User: The target is an L,D-TPase catalytic domain-containing protein from Aeromonadales.

Target sequence: MRLLTGFTVSTLLLATLVNSTPVTANYNGTIENVLADYGPLAEIRMKPYFMRAEVTYPPKDIVLLATKEEKALELWARNDGDFAFIRSYPIRKASGGPGPKLREGDKQVPEGIYRITHLNPNSQFHLSMRLNYPNSYDLMRAAKEGRTNPGGDIYIHGKAESSGCLAIGDIAVEELFVLVNTIGTDRASVVIAPHDPRRQPLDGFASNLPLWAVELYADISREFAKYPKGDI

Starting minibinder: VNDYYYDDDDDDDDEDVEMIMMMMKRMLAEALAAGNGRKAGLVLIAIPQLIEEYRQNRRDDDDADDDDDEERRRRRR

Model: All structures and changes in binding discussed here are computed, not measured.

User: In the first trial, what happens to binding if we give the binder M27→K, E53→K and D60→L?

Model: Predicted binding gets much weaker. In the parent, M27 rests against target I44, K47 and M51, while E53 and D60 form salt bridges with target R87 and R92. The variant has no reliable pose, but losing both acids and placing lysines near positive residues plausibly hurts.

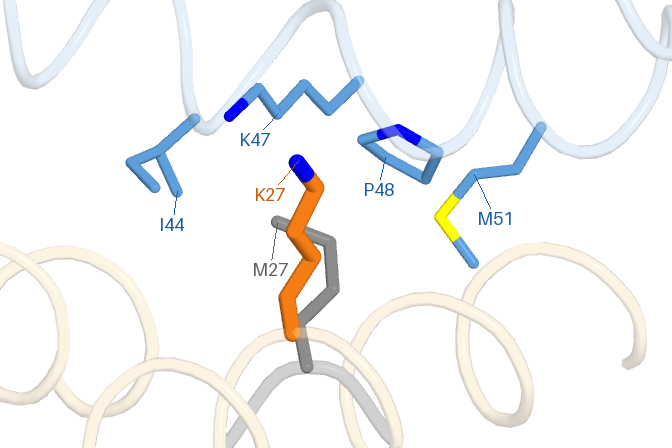
M27→K overlaid on the parent's pose, with the old side chain gray, the new one orange, and target I44, K47, P48 and M51 blue. The close-ups each come from a single predicted structure, whose polar contacts are dashed; the text goes by what most predictions agree on, which may be fewer bonds.

User: Give me a call on L42→Y, D60→Y and E70→W: keep, cut, or indifferent?

Model: Cut; predicted binding worsens sharply. The parent's L42 nestles against target P40, L41 and I44, where tyrosine may be too bulky. Y60 cannot replace the salt bridge to target R92, and E70 has no stable contact to lose. The new contacts are too uncertain to read.

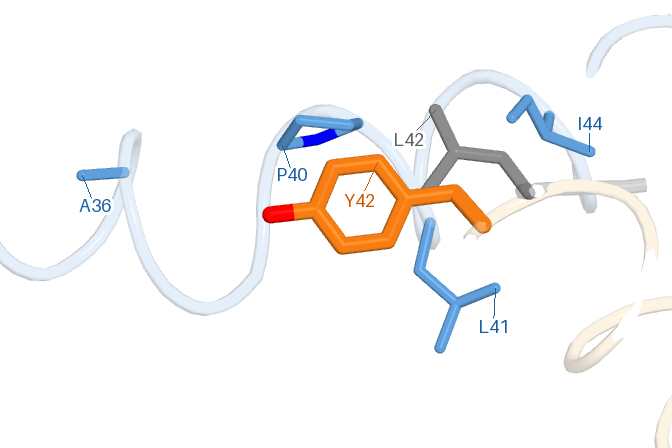
L42→Y beside target A36, P40, L41 and I44.

User: Is the variant with V43→T, L50→H, D65→R and R74→H better, worse, or the same as the parent?

Model: Far worse, by prediction, with no dependable pose. In the parent's second helix, V43 touches target I44 and L50 touches target R45; the two loop residues have no steady partner. More polar side chains may spoil that packing.

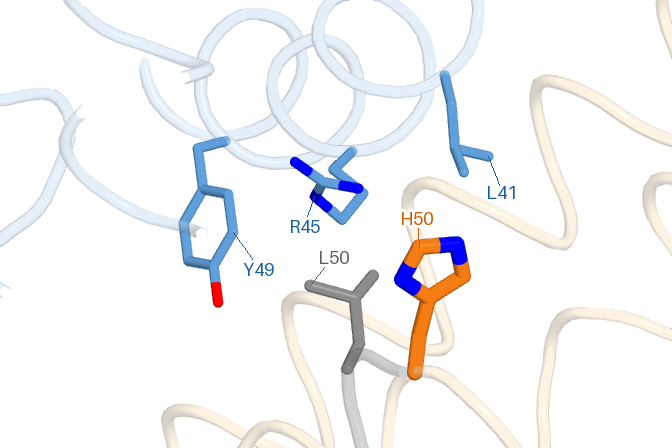
L50→H overlaid on the parent's pose, with target L41, R45 and Y49.

User: If a variant with R26→D, Q56→N, E71→D and R76→E were built, would it beat the parent?

Model: Probably not; they are predicted to be about even. Positions 26 and 71 stay unengaged, 56 still grazes target R92, and E76 brushes target F125. A shift brings binder E53 against target I171 without evident benefit, so the starting design remains the parent.

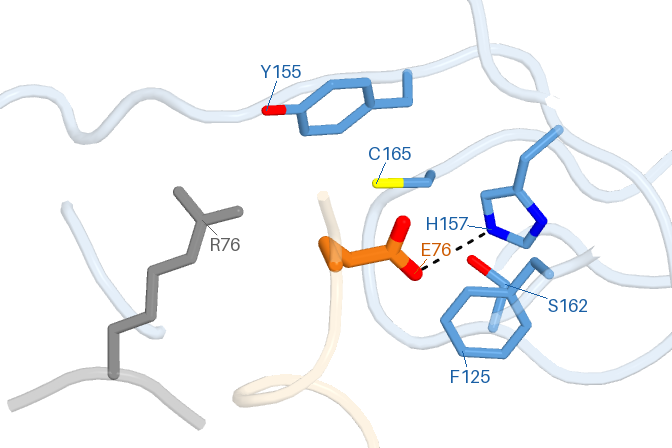
R76→E near target F125, Y155 and H157, with the parent overlaid on the new pose.

User: What happens with N2→L, D14→A and P48→A?

Model: Predicted binding improves, and this becomes the parent. None of the old residues holds the target, and A48 only skims target L14. As the pose shifts, binder Q49 gains target I171, M27 leaves target K47 and M51, and K39 loosens from target I44. These contacts don't explain the gain. Removing proline may steady the second helix, but that mutation isn't isolated.

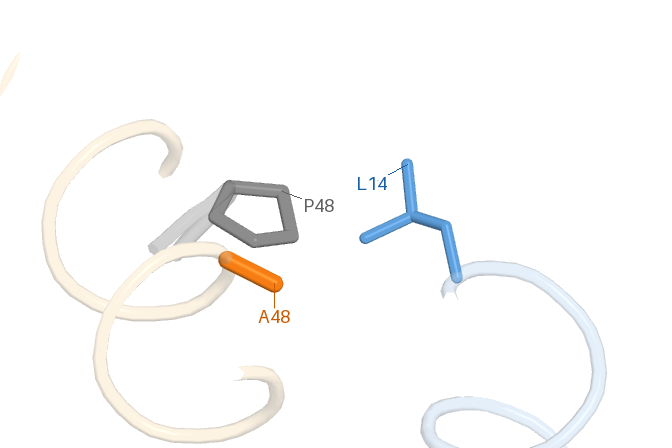
Binder P48→A near target L14, with the parent overlaid on the new pose.

User: Keep, cut, or indifferent on M24→F, G41→A, Q49→L and R74→H?

Model: Cut; modelled binding worsens. F24 adds target I44 and R45 to methionine's contact with target P48. L49 still lies against target R45 and I171 but loses glutamine's hydrogen bond to that arginine. Positions 41 and 74 remain unengaged. Either the bulky ring or the lost bond could contribute.

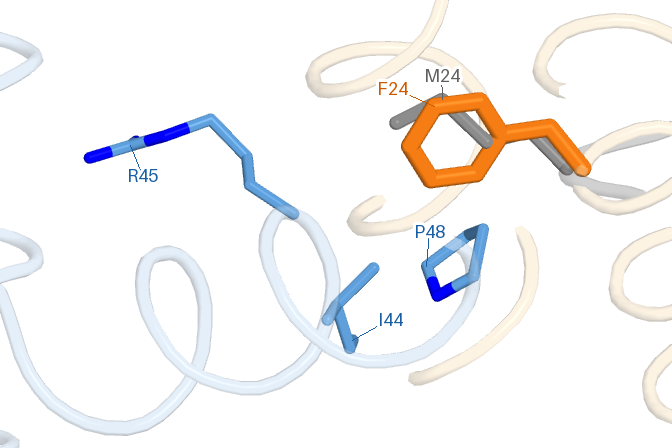
M24→F with target I44, R45 and P48.

User: Is G41→A with I45→W, L50→R and E53→K better, worse, or the same?

Model: Much worse in the prediction, and the binder sits differently. W45 retains contact with target L41, R50 turns a faint touch on target Y49 into a hydrogen bond, and A41 has no partner. K53 replaces the salt bridge to target R87 with a like-charge encounter, a likely cost.

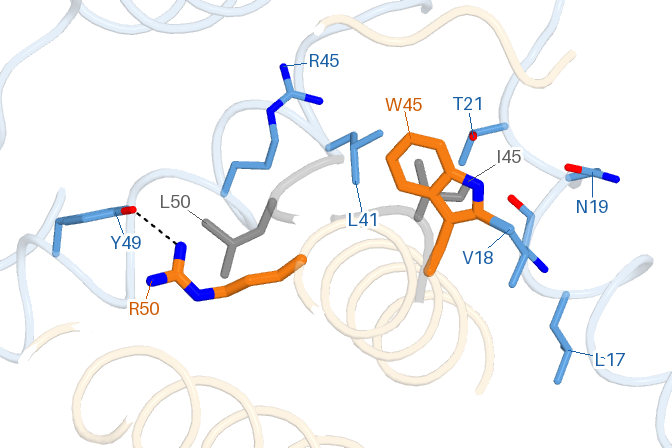
I45→W and L50→R amid target residues including L41, R45 and Y49.

User: Would a variant with D16→E, M23→I, K39→E and R72→G beat the parent?

Model: Most likely, yes; predicted binding improves, making this the new parent. The longer E16 keeps the salt bridge to target R52 and also packs against it. I23 adds target M51 to its contacts with P48 and R52. E39 settles onto target I44, binder L42 gains target L41, and position 72 stays free. Closer packing may explain the gain, though the mutations can't be credited separately.

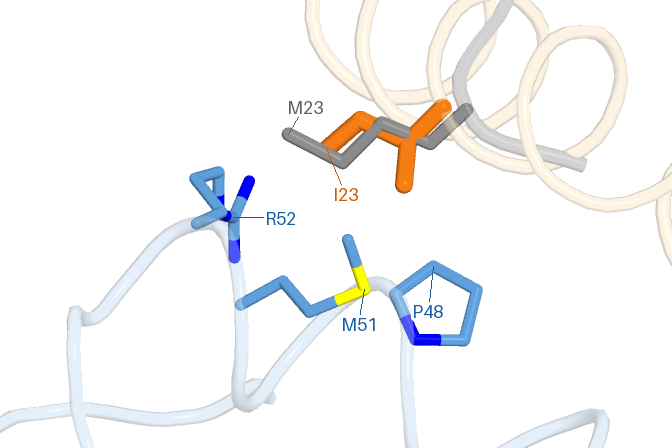
M23→I with target P48, M51 and R52.

User: What happens to binding if we go with I20→T, E39→V, E53→G and D60→N?

Model: It is predicted to get far weaker. T20 keeps target P48 and Y49 but loses R52, as do binder E16 and I23. G53 gives up the bridge to target R87, V39 scarcely reaches target I44, and N60 drops a faint contact with target R92. Releasing both R52 and R87 probably matters most.

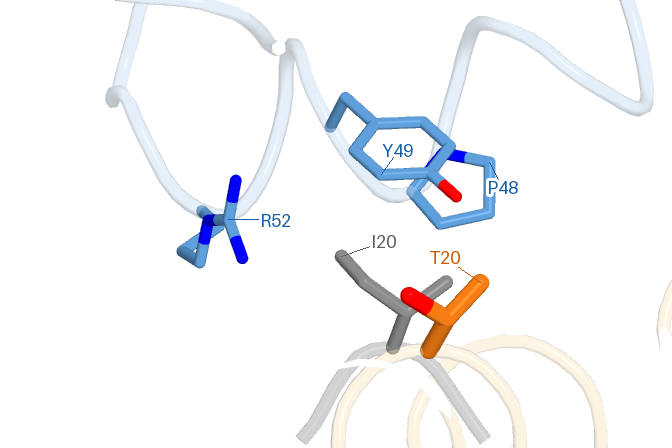
I20→T with target P48, Y49 and R52.

User: Your call on E16→N, L50→V, D60→E and D69→S?

Model: Cut; computed binding worsens. N16 offers target R52 a hydrogen bond in place of packing and a salt bridge, while the shorter V50 loses a light touch on target Y49. Position 69 stays free. E60 gains a bridge to target R92, apparently too little to compensate.

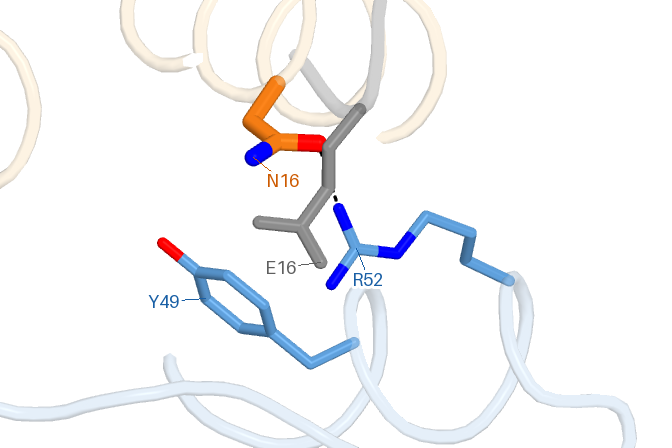
E16→N with target Y49 and R52.

User: Is E16→F with D67→R, E70→G and E71→R better, worse, or the same?

Model: About the same, as modelled, so the parent stays. F16 trades the salt bridge for packing across target Y49, R52 and F85, suggesting that an aromatic surface can substitute for charge here. The loop mutations lose only a glancing contact between E70 and target K93.

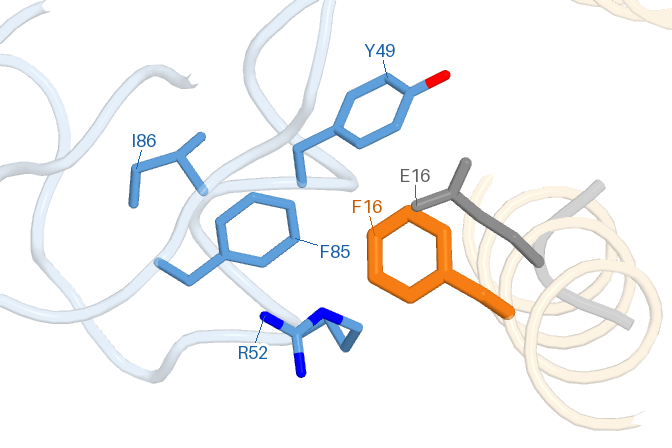
E16→F with target Y49, R52, F85 and I86.

User: If built, would D3→E with M19→D and I45→T beat the parent?

Model: Probably not; expect roughly even binding. D19 only grazes target R52, which methionine leans on, and position 3 stays out of contact. T45, branched like isoleucine, preserves the packing against target L41.

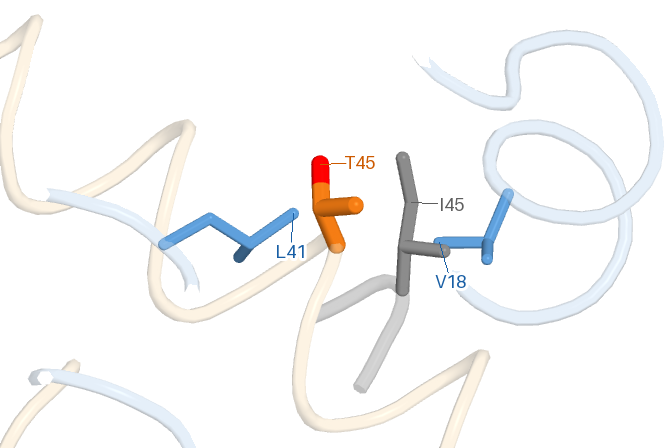
I45→T near target V18 and L41, with the parent overlaid on the new pose.

User: What happens if D3→E and M19→D come with D60→L instead?

Model: Nothing really; predicted binding is roughly unchanged. E3 again has no partner, D19 loosens from target R52, and L60 loses a marginal contact with target R92. Neither M19 nor D60 seems essential in this parent.

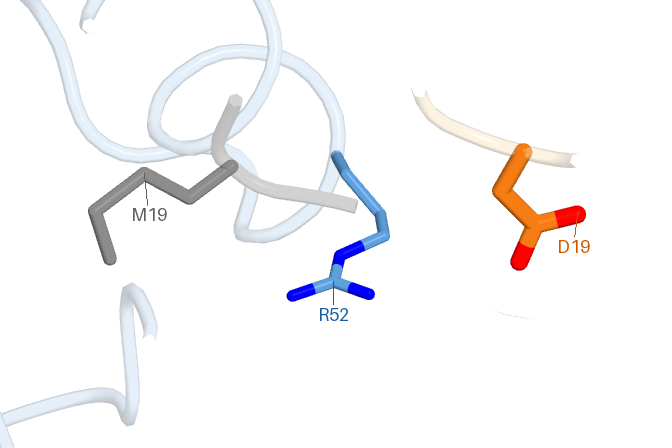
M19→D near target R52, with the parent overlaid on the new pose.

User: Keep, cut, or indifferent on V17→A, Q56→E and D66→E?

Model: Indifferent; modelled binding is flat, and the parent stands. Positions 17 and 66 stay unengaged, while 56 goes from no stable contact to a salt bridge with target R92. Competition from water may leave that bridge worth little.

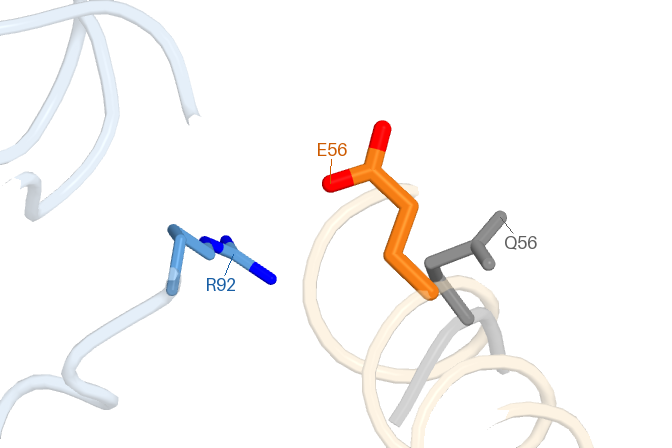
Q56→E near target R92, with the parent overlaid on the new pose.

User: Is Q49→M with D67→K and R77→S better, worse, or the same?

Model: About the same, by prediction. M49 loses the hydrogen bond to target R45 but packs against target L41, R45 and I171, perhaps an even trade. S77 sheds faint contacts with target residues including E104 and D153, and position 67 stays free.

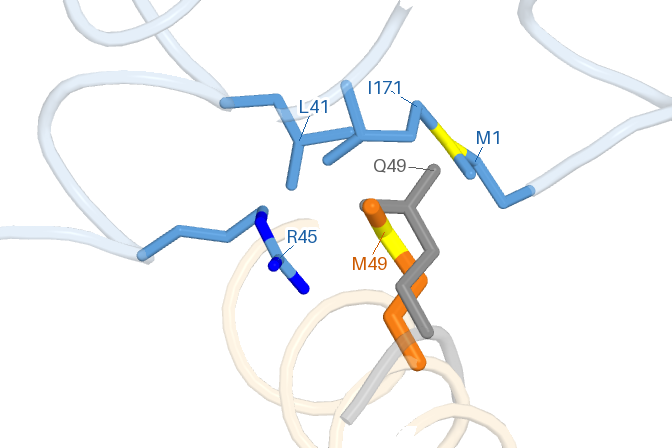
Q49→M with target L41, R45 and I171.

User: Would a variant with E16→F, M19→W and D68→W beat the parent?

Model: Probably not; it is predicted to fall short. F16 swaps its salt bridge for packing on target Y49 and R52, W19 reaches target M51 as well as R52, and W68 loses a slight touch on target K93. The shifted binder picks up target F7 and R199, but its I23 leaves target R52 and its M27 leaves target P48. Since F16 is tolerated in another combination, two large neighbouring rings may be displacing the first helix.

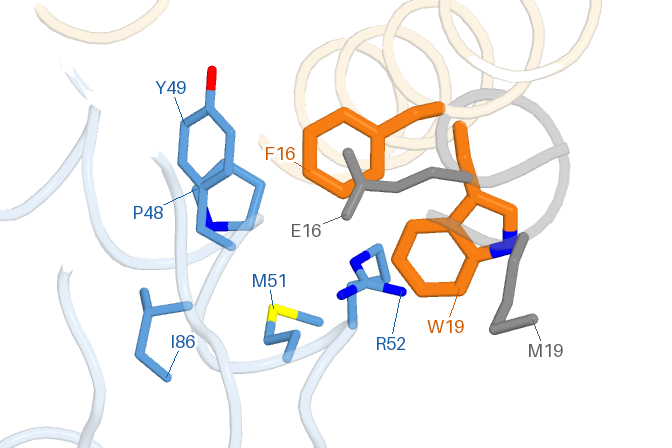
E16→F and M19→W with target P48, Y49, M51 and R52.

User: Which design is best overall?

Model: The best predicted binder carries N2→L, D14→A and P48→A, followed by D16→E, M23→I, K39→E and R72→G. Its interface is confidently modelled.

Final sequence: VLDYYYDDDDDDDAEEVEMIMMIMKRMLAEALAAGNGREAGLVLIAIAQLIEEYRQNRRDDDDADDDDDEEGRRRRR

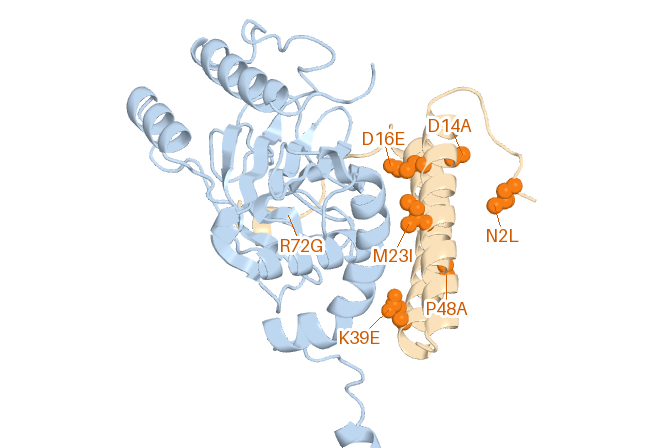
The whole final complex, with the target pale blue, the binder pale orange, and side chains that differ from the start as orange spheres.

User: What does this target want from a binder?

Model: The predictions favor two helices covering the target's helical stretch from P40 to R52 with moderately sized hydrophobic side chains. Binder I20, I23, M24 and M27 surround target P48, while L42, V43 and I45 cover target P40, L41 and I44. At the edges, they favor E53 paired with target R87, E39 against target I44, glutamate or phenylalanine at 16 against target R52, and glutamine or methionine at 49 against target R45 and I171.

They argue against losing the acid at 53, replacing L50, putting polar residues at 20, 27 or 43, adding large rings at 19, 24 or 42, and perhaps leaving proline in the second helix. Extra salt bridges to target R92 show no clear benefit. Because every trial combines mutations, each of these preferences remains an inference.